# Shaping a nanobody against Entamoeba tRNA-intron lyase

The target is tRNA-intron lyase from Entamoeba, possibly a single domain of it: MSDGDEFITIHNPIYIYQKYGIGKSLFKQKGIDKDEPISIITKIEYVYLNELNEINKEDYRTIVLNEKEKMKYQLYCELKKKGLFIKDGFKYGCDFVVYKNHPQYCHSSYGVILMNIHQSLINNELIGLCRLLHNVKKHLLLCNYDNSFITMKEINWVSMENK

The binder is a nanobody (VHH) with this starting sequence: EVQLVESGGGVVQPGGSLRLSCAASGFTSTDNDLYWYRQAAGIERELIASIRSDGDAAYVDSVKGRFTISRDNSENTMYLQMNSLRAEDTGLYYCARDRDPGESPDPFATYWGQGTLVTVSS

Predicted starting complex, target first:
């Protein structure tokens, strides 16, 4: 099971989204005229917000990160330190997608893969991912974590079409 | 020799208009987002508008409907048309651009212009 498959529901979605770019407001309409605003976030996002004391008591969860998730969290925090906004990259086959500014005002520039947790990836899979990202105006960023240092390698799609 | 050069700033009365330009040179790609930021005295620099290479634009609420961002990729120039200016629009206006591949070891590096001053005097 991938950590990107687990989501957590929290309240106060407008404030959290405006300040951190995390989640987005969802309204449930079933059985209630005006449902409570909620947001669906990842485990990584939850742990980040909880360390900042941004999680309401009603939303408290016991969250335990496994070794892969801890490495993802370290990368997440390093990207946040750079002033970036980060969303889950699952639908792009990435660990994260990264925005230079609030997602409300810009598109993401990179799909990010933490190579430490994807040791079985092969070149054909990376080529396919680069093509997918290029079609949506994104570049691939390969990250490696080694002894508290994260190194980043940008991979740009070059047309492979020999027409 | 990457450069961004803003121009078009000046003094204008409330309700007036200005058109800012940002000329870019030394870049190898036009497939990147461009940005306008502004900085009022004593405040951190804030994003106000962005535009993609295909012309898709976004604005913060405080300028939406009054400011229009545009770009001319063939001339590597970005514009900001500012209408219905208010005193709170006073500040230094910066254009910004992400790096091209290989221009900096930091993939998130941003290039900034020198800024052009806009003063809206009451």
């Amino acid at each position: 099971m991938s950590d990107g498959d687990e989501f957590i529901t929290i309240h106060n979605p407008i404030y959290i989204y405006q300040k951190y770019g995390i989640g987005k407001s969802l309204f449930k309409q079933k059985g209630i005229d005006k449902d409570e605003p909620i947001s669906i976030i990842t485990k990584i996002e939850y742990v980040y917000l909880n360390e900042l004391n941004e999680i309401n008591k009603e939303d408290y969860r016991t969250i335990v990160l496994n070794e892969k998730e801890k490495m993802k969290y370290q990368l997440y925090c390093e990207l946040k330190k750079k002033g970036l906004f980060i969303k889950d990259g699952f639908k792009y086959g990435c660990d994260f997608v990264v925005y230079k500014n609030h997602p409300q005002y810009c598109h993401s520039s990179y799909g990010v893969i933490l190579m430490n947790i994807h040791q079985s990836l092969i070149n054909n899979e990376l080529i396919g991912l680069c093509r997918l990202l290029h079609n949506v105006k994104k570049h691939l960023l390969l990250c490696n974590y080694d002894n508290s240092f994260i190194t980043m390698k940008e991979i740009n799609w070059v047309s492979m079409e020999n027409k | 020799e990457v450069q961004l050069v803003e121009s078009g700033g000046g003094v204008v009365q409330p309700g007036g208009s200005l058109r800012l330009s940002c000329a870019a040179s030394g870049f190898t790609s036009t497939d990147n987002d461009l940005y306008w930021y502004r900085q009022a005295a004593g405040i951190e620099r804030e994003l106000i508008a962005s535009i993609r290479s295909d012309g898709d634009a976004a604005y913060v609420d405080s300028v939406k409907g009054r400011f229009t961002i545009s770009r001319d990729n063939s001339e590597n120039t970005m514009y900001l048309q500012m209408n219905s200016l208010r005193a709170e629009d006073t500040g230094l206006y910066y254009c910004a651009r992400d790096r091209d591949p290989g221009e900096s070891p930091d993939p998130f590096a941003t290039y900034w212009g020198q800024g052009t001053l806009v003063t809206v005097s009451s």

The site includes a target loop running from K100 to S108, strand residues such as S109, Y110, H139, L141, M152 and E154, and L79, K82, L84 and K137 from neighboring helix and loop segments. Numbering is sequential along each chain and follows no antibody scheme.

All structures and outcomes here come from computation, and none has been measured in an experiment. Each candidate makes one substitution in the nanobody and is compared with the parent sequence, meaning the best design so far.

## The CDR loops around the site

What does D100P do in CDR3? It is expected to make little difference, so the parent sequence stays. Neither aspartate nor proline keeps a steady contact with the target, although the binder's neighboring P101 now rests against target H139.

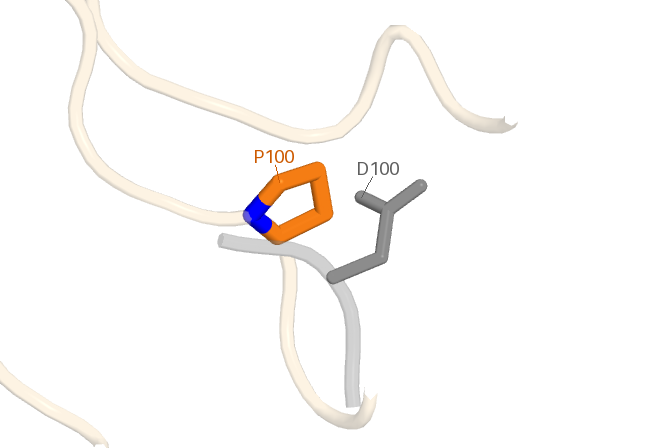
D100P, with the old side chain gray and the new one orange; target residues are blue in close-ups, but none is near enough to be drawn here. Each close-up shows one of several predicted models, with close polar atoms joined by dashes; a bond that most other predictions lack is treated as absent in the text.

How does D31Y fare in CDR1? The prediction is essentially unchanged, and the substitution is set aside. D31 forms a salt bridge with target K137, while tyrosine finds no lasting partner. That charge pair therefore seems to contribute little.

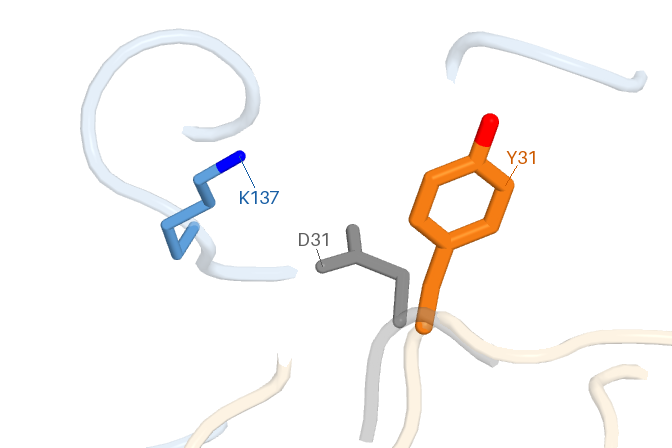
D31Y beside target K137.

What follows from Y59K in CDR2? It is expected neither to help nor to hurt, and Y59 stays. Both side chains only graze target Y105, which may be why such different chemistries are interchangeable.

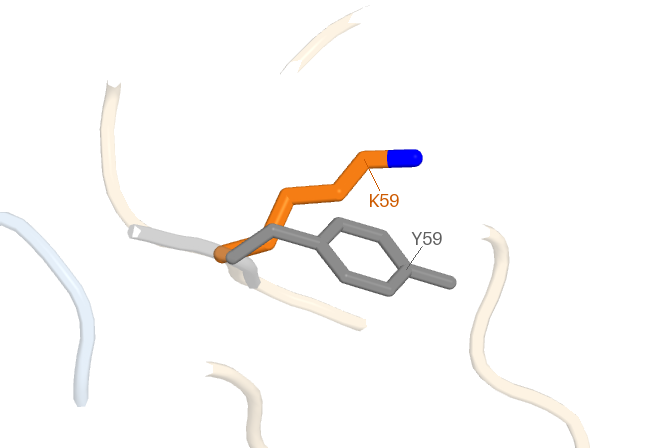
Y59K, with no target residue close enough to draw.

## CDR3 and the target's strands

What happens with P107W? This substitution is expected to hurt and is dropped. Binder P107 lies against target L141 and M152, and its backbone hydrogen-bonds to target Y110. With tryptophan, the complex cannot be modelled reliably. Plausibly, the compact, rigid proline shapes the loop for a space that a bulky ring does not fit.

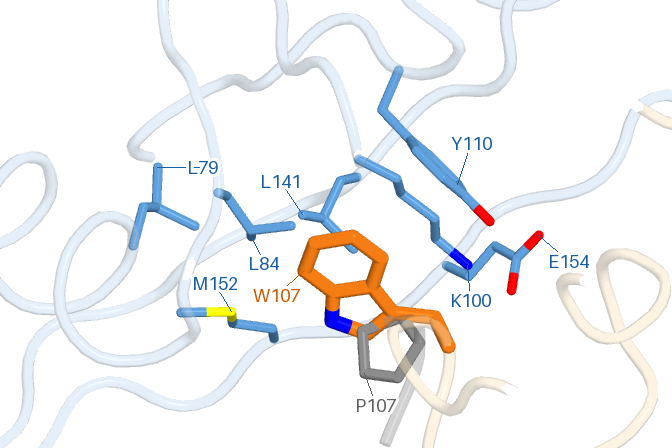
P107W among target L79, L84, K100, Y110, L141, M152 and E154.

How does R99N compare? It is expected to hurt, so R99 remains. The arginine makes a salt bridge with target E154, whereas the candidate has no dependable binding pose. Asparagine is shorter and uncharged, so losing that pairing is a likely cause.

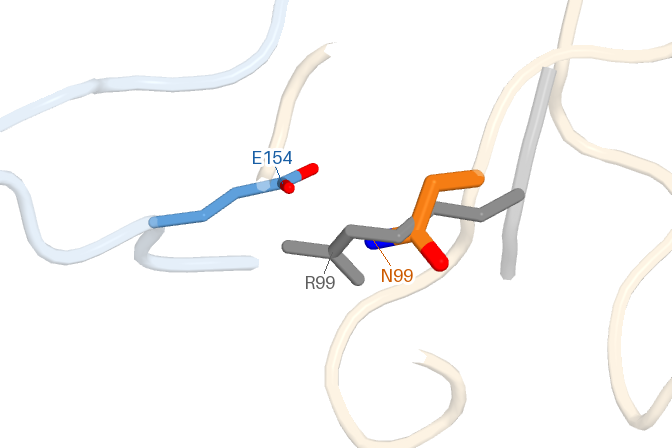
R99N with target E154.

## CDR1 and CDR2 along the target loop

What is the effect of Y35N in CDR1? No real change is expected, and the parent sequence stands. The tyrosine brushes target K100 and N101, and asparagine brushes only N101. The large ring apparently does little at this interface.

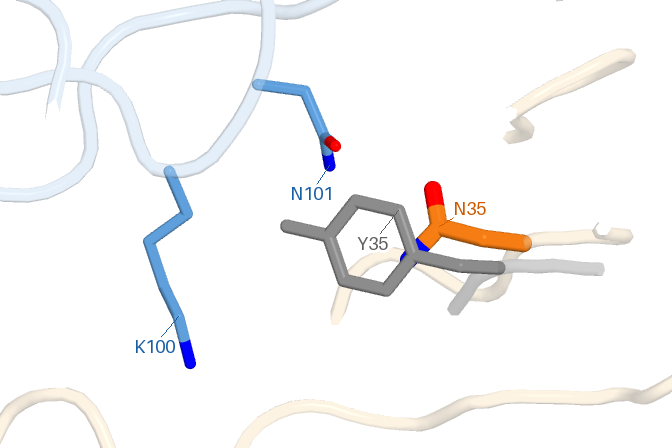
Y35N near target K100 and N101.

What does S50A do in CDR2? It is expected to hurt and is not kept. Binder S50 hydrogen-bonds to the backbone of target Y105. Alanine lacks the hydroxyl, and the candidate's placement on the target becomes uncertain. This suggests that a small polar group helps position CDR2 on the loop.

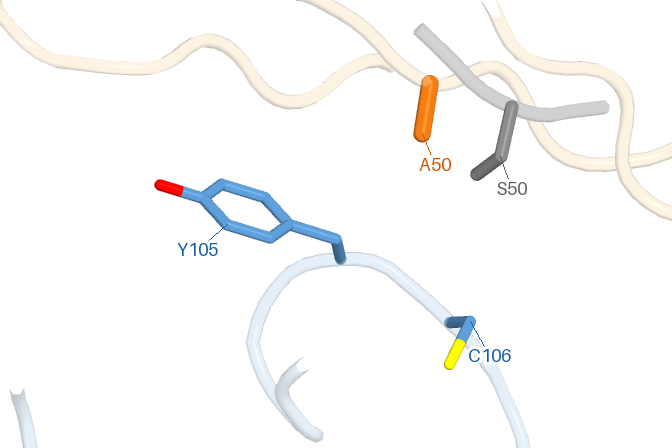
S50A with target Y105 and C106.

What about A58L, also in CDR2? This one is expected to help, and the candidate becomes the parent sequence. Alanine touches only target Y105, while leucine spans Y105, C106 and H107. Binder D56 also settles against target H107. The longer nonpolar side chain probably covers loop surface that a methyl group cannot reach.

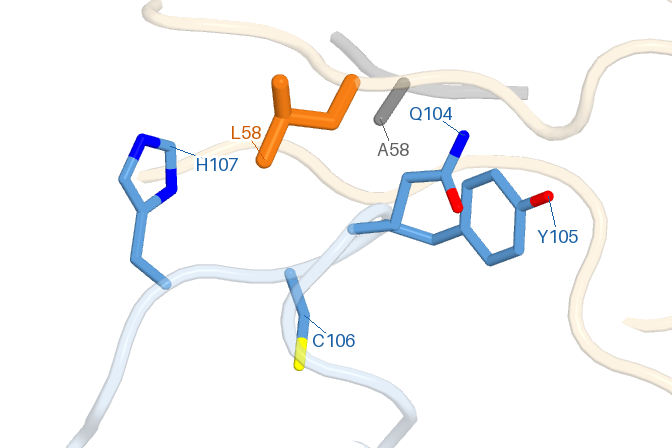
A58L alongside target Q104, Y105, C106 and H107.

How does D33N fare in CDR1? It is expected to help and is carried forward with L58. Aspartate only skims target H107 and S109, but asparagine hydrogen-bonds to S109 and to the backbone of H107. The side chains are similar in size, so the likely advantage is chemical: an amide can donate hydrogen bonds, and it costs less to bury than a charged carboxylate.

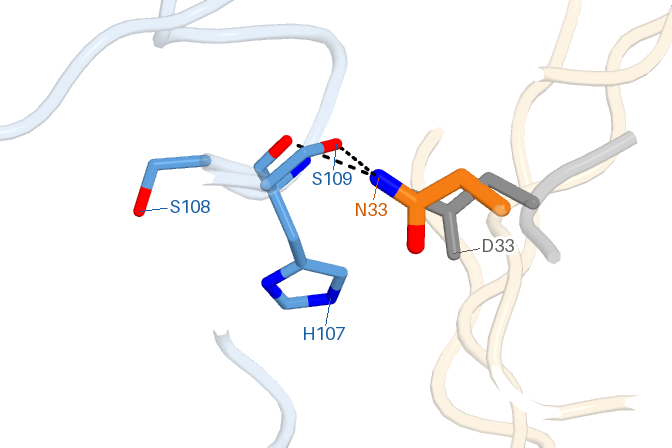
D33N with target H107, S108 and S109.

## Within the CDR3 loop

What does D100P do in a parent sequence carrying N33 and L58? Here it is expected to help, and it is kept. Position 100 still has no steady target contact with either residue. However, binder D31 and R99 now lie against target H139, and R99 also hydrogen-bonds to it.

Proline restricts the backbone and removes a negative charge, either of which could help its neighbors settle. Because the same substitution is neutral in the starting design, its benefit appears to depend on the surrounding sequence.

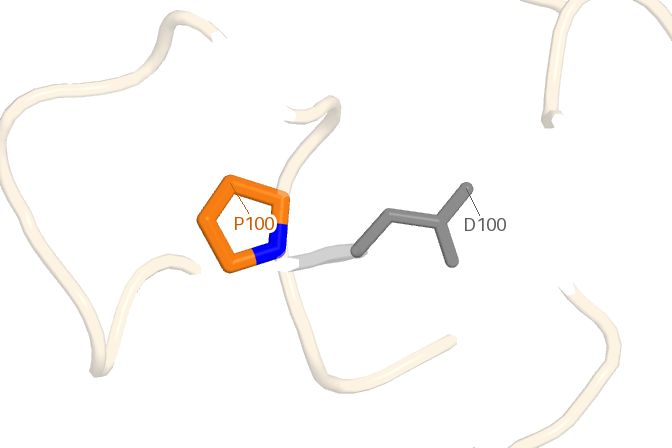
D100P, with the old binder laid onto the new pose and no target residue close enough to draw.

## The CDR1 and CDR2 face

What follows from L58K? The expected effect is neutral, so L58 stays. Lysine keeps the contacts with target Y105, C106 and H107, presumably through its long hydrocarbon stem. It adds a hydrogen bond to the backbone of target P103, while binder D56 loses its hydrogen bond to target H107. The gain and loss may cancel.

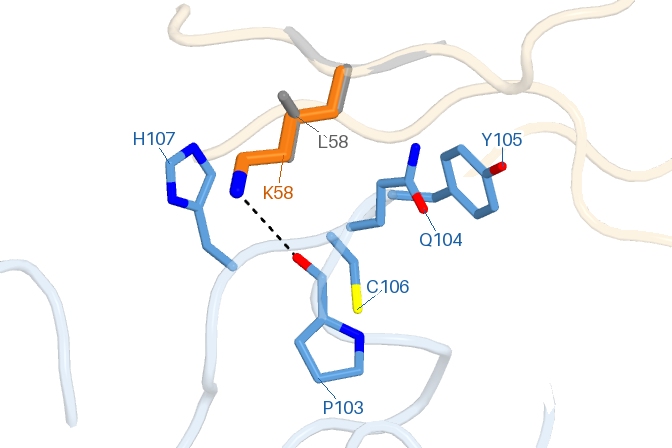
L58K beside target P103, Q104, Y105, C106 and H107.

How does Y35N behave in the current parent sequence? Again it is expected to make little difference, and it is left out. Tyrosine lightly touches target K100, N101, C106 and S109, while asparagine holds no steady contact.

Elsewhere, binder R99 and P107 gain contacts with target Y110, and binder P101 meets target H139. In exchange, binder D31 stops resting on H139, and binder N33 and S50 lose their hydrogen bonds to target S109 and Y105, respectively. The interface seems to rearrange without net benefit.

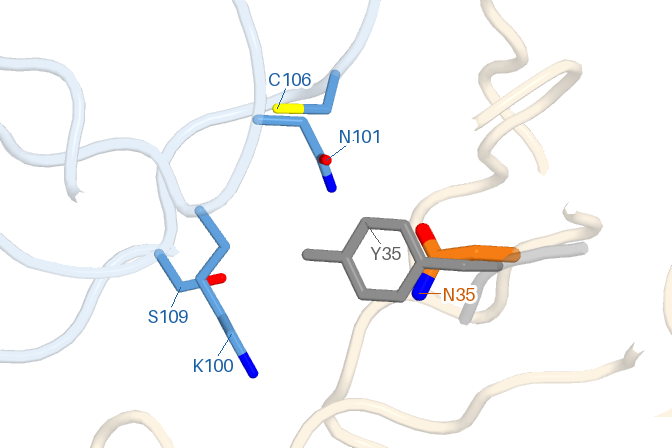
Y35N with target K100, N101, C106 and S109.

What is the effect of R52Y in CDR2? Tyrosine is expected to hurt, and arginine is retained. Both lie against target H107 and K137. Tyrosine even adds a hydrogen bond to the K137 backbone, and binder P107 gains packing against target Y110. The contacts do not explain this result.

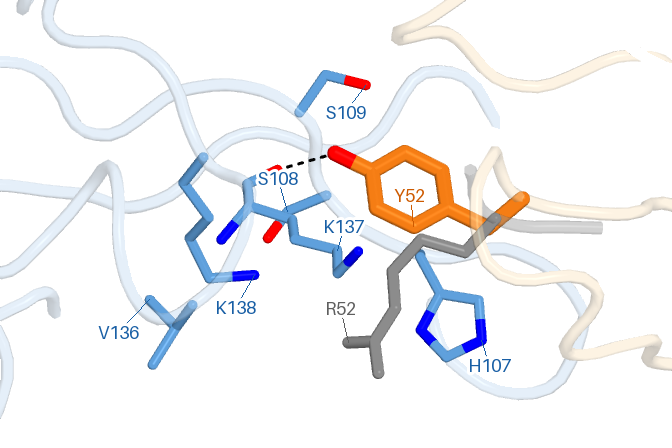
R52Y among target H107, S108, S109, V136, K137 and K138.

How does L58T compare? It is expected to hurt, so leucine stays. Threonine still touches target Y105 and hydrogen-bonds to its backbone, but it gives up C106 and H107. Binder D31 also loses its packing against target H139. Reach seems to be what matters at position 58: leucine and lysine span this stretch of the loop, while alanine and threonine fall short.

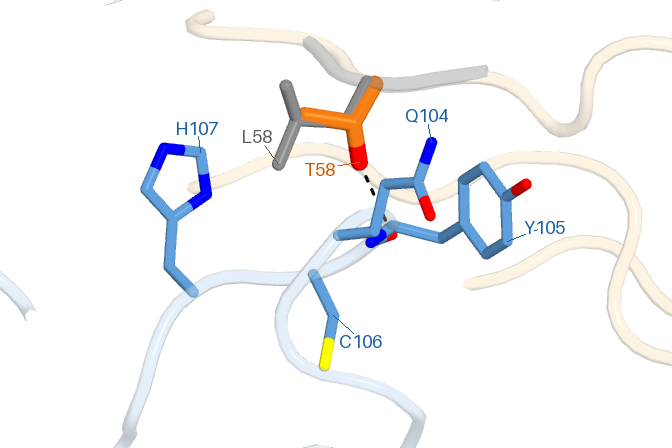
L58T with target Q104, Y105, C106 and H107.

## CDR3 around target K100

What happens with F108D? It is expected to hurt severely and is discarded. Binder F108 nestles among target L79, K82, L84, V98, Y110, L141 and M152, and its backbone hydrogen-bonds to target K100. With aspartate, no trustworthy pose emerges. A short, negatively charged side chain is probably a poor match for this largely nonpolar pocket.

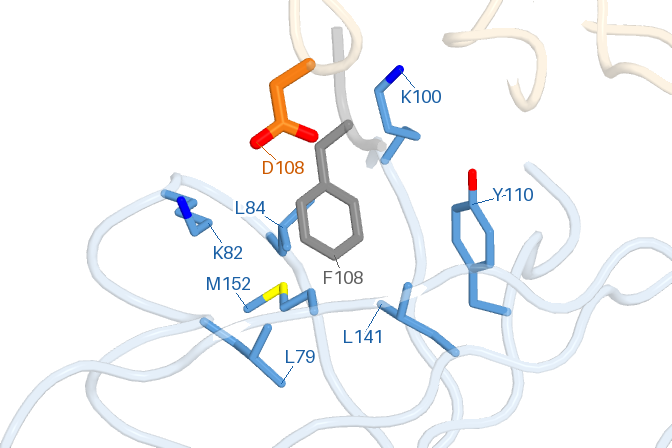
F108D, with the variant laid onto the earlier design's pose, among target L79, K82, L84, K100, Y110, L141 and M152.

And what happens with F108K? It is expected to leave things about level, and F108 remains. Lysine gives up most of the phenylalanine's pocket contacts. It lies along target G83 and L84 and hydrogen-bonds to the backbones of target G83 and K100.

Meanwhile, binder P105 meets target M152 and K153, and binder D56 gains a backbone hydrogen bond to target H107, though binder P107 loses its bond to target Y110. An aromatic ring is thus not the only option. A long, flexible side chain can apparently compensate through different contacts.

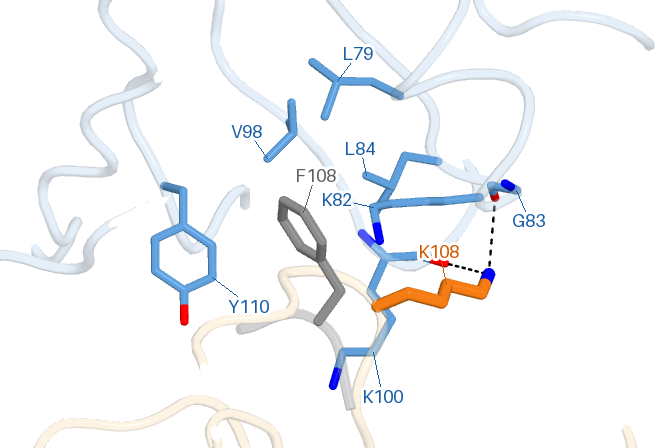
F108K among target L79, K82, G83, L84, V98, K100 and Y110.

What does D98Y do? The substitution is expected to hurt and is not adopted. Binder D98 sits against target K100 and hydrogen-bonds to target S109. Tyrosine touches both and hydrogen-bonds to the K100 backbone instead, while binder P101 and T110 gain packing against target E154 and K100, respectively.

However, binder R99 loses its hold on target H139 and its salt bridge with E154. The larger ring probably disturbs this neighbor at a cost that the new contacts do not repay.

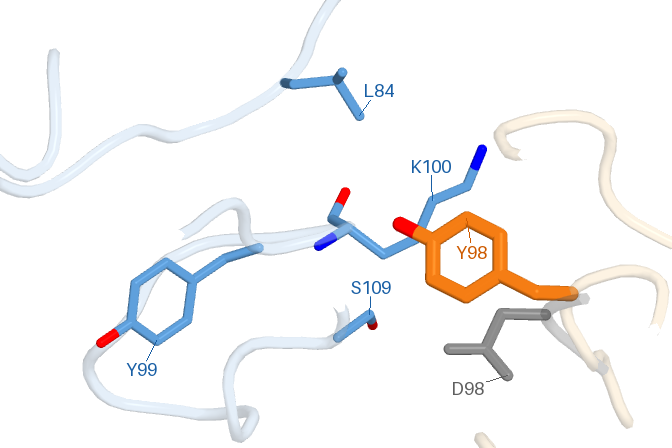
D98Y with target L84, Y99, K100 and S109.

## The whole interface

The best design carries D33N, A58L and D100P, which together are expected to help greatly relative to the start, and its interface is predicted with confidence.

Its sequence is: EVQLVESGGGVVQPGGSLRLSCAASGFTSTDNNLYWYRQAAGIERELIASIRSDGDALYVDSVKGRFTISRDNSENTMYLQMNSLRAEDTGLYYCARDRPPGESPDPFATYWGQGTLVTVSS

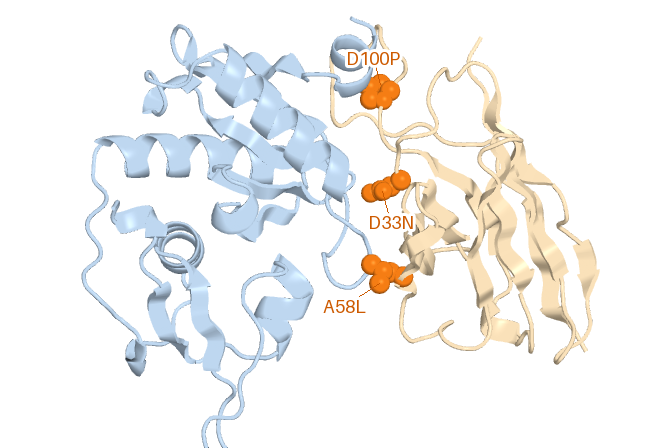
The whole final complex, with the target pale blue, the binder pale orange and the side chains that differ from the start as orange spheres.

Along the target's Y105 to S109 stretch, the predictions favor a binder that combines well-placed hydrogen bonds with broad packing. That means a neutral amide at binder position 33, a serine hydroxyl at 50, and a side chain at 58 long enough to span target Y105 to H107, such as leucine or lysine. Arginine is preferred to tyrosine at 52, against target H107 and K137.

In CDR3, they favor a small aspartate at 98, an arginine at 99 that reaches target H139 and E154, and a compact proline at 107 against target L141 and M152. Proline at 100 is favored once binder N33 and L58 are present. Phenylalanine at 108 fills the nonpolar pocket, with lysine a comparable alternative that uses other contacts.

Binder positions 31, 35 and 59 tolerate the substitutions tried but gain nothing from them. The predictions argue against bulky rings at 98 or 107, short side chains at 58 or 99, removing the hydroxyl at 50 and, most strongly, aspartate at 108.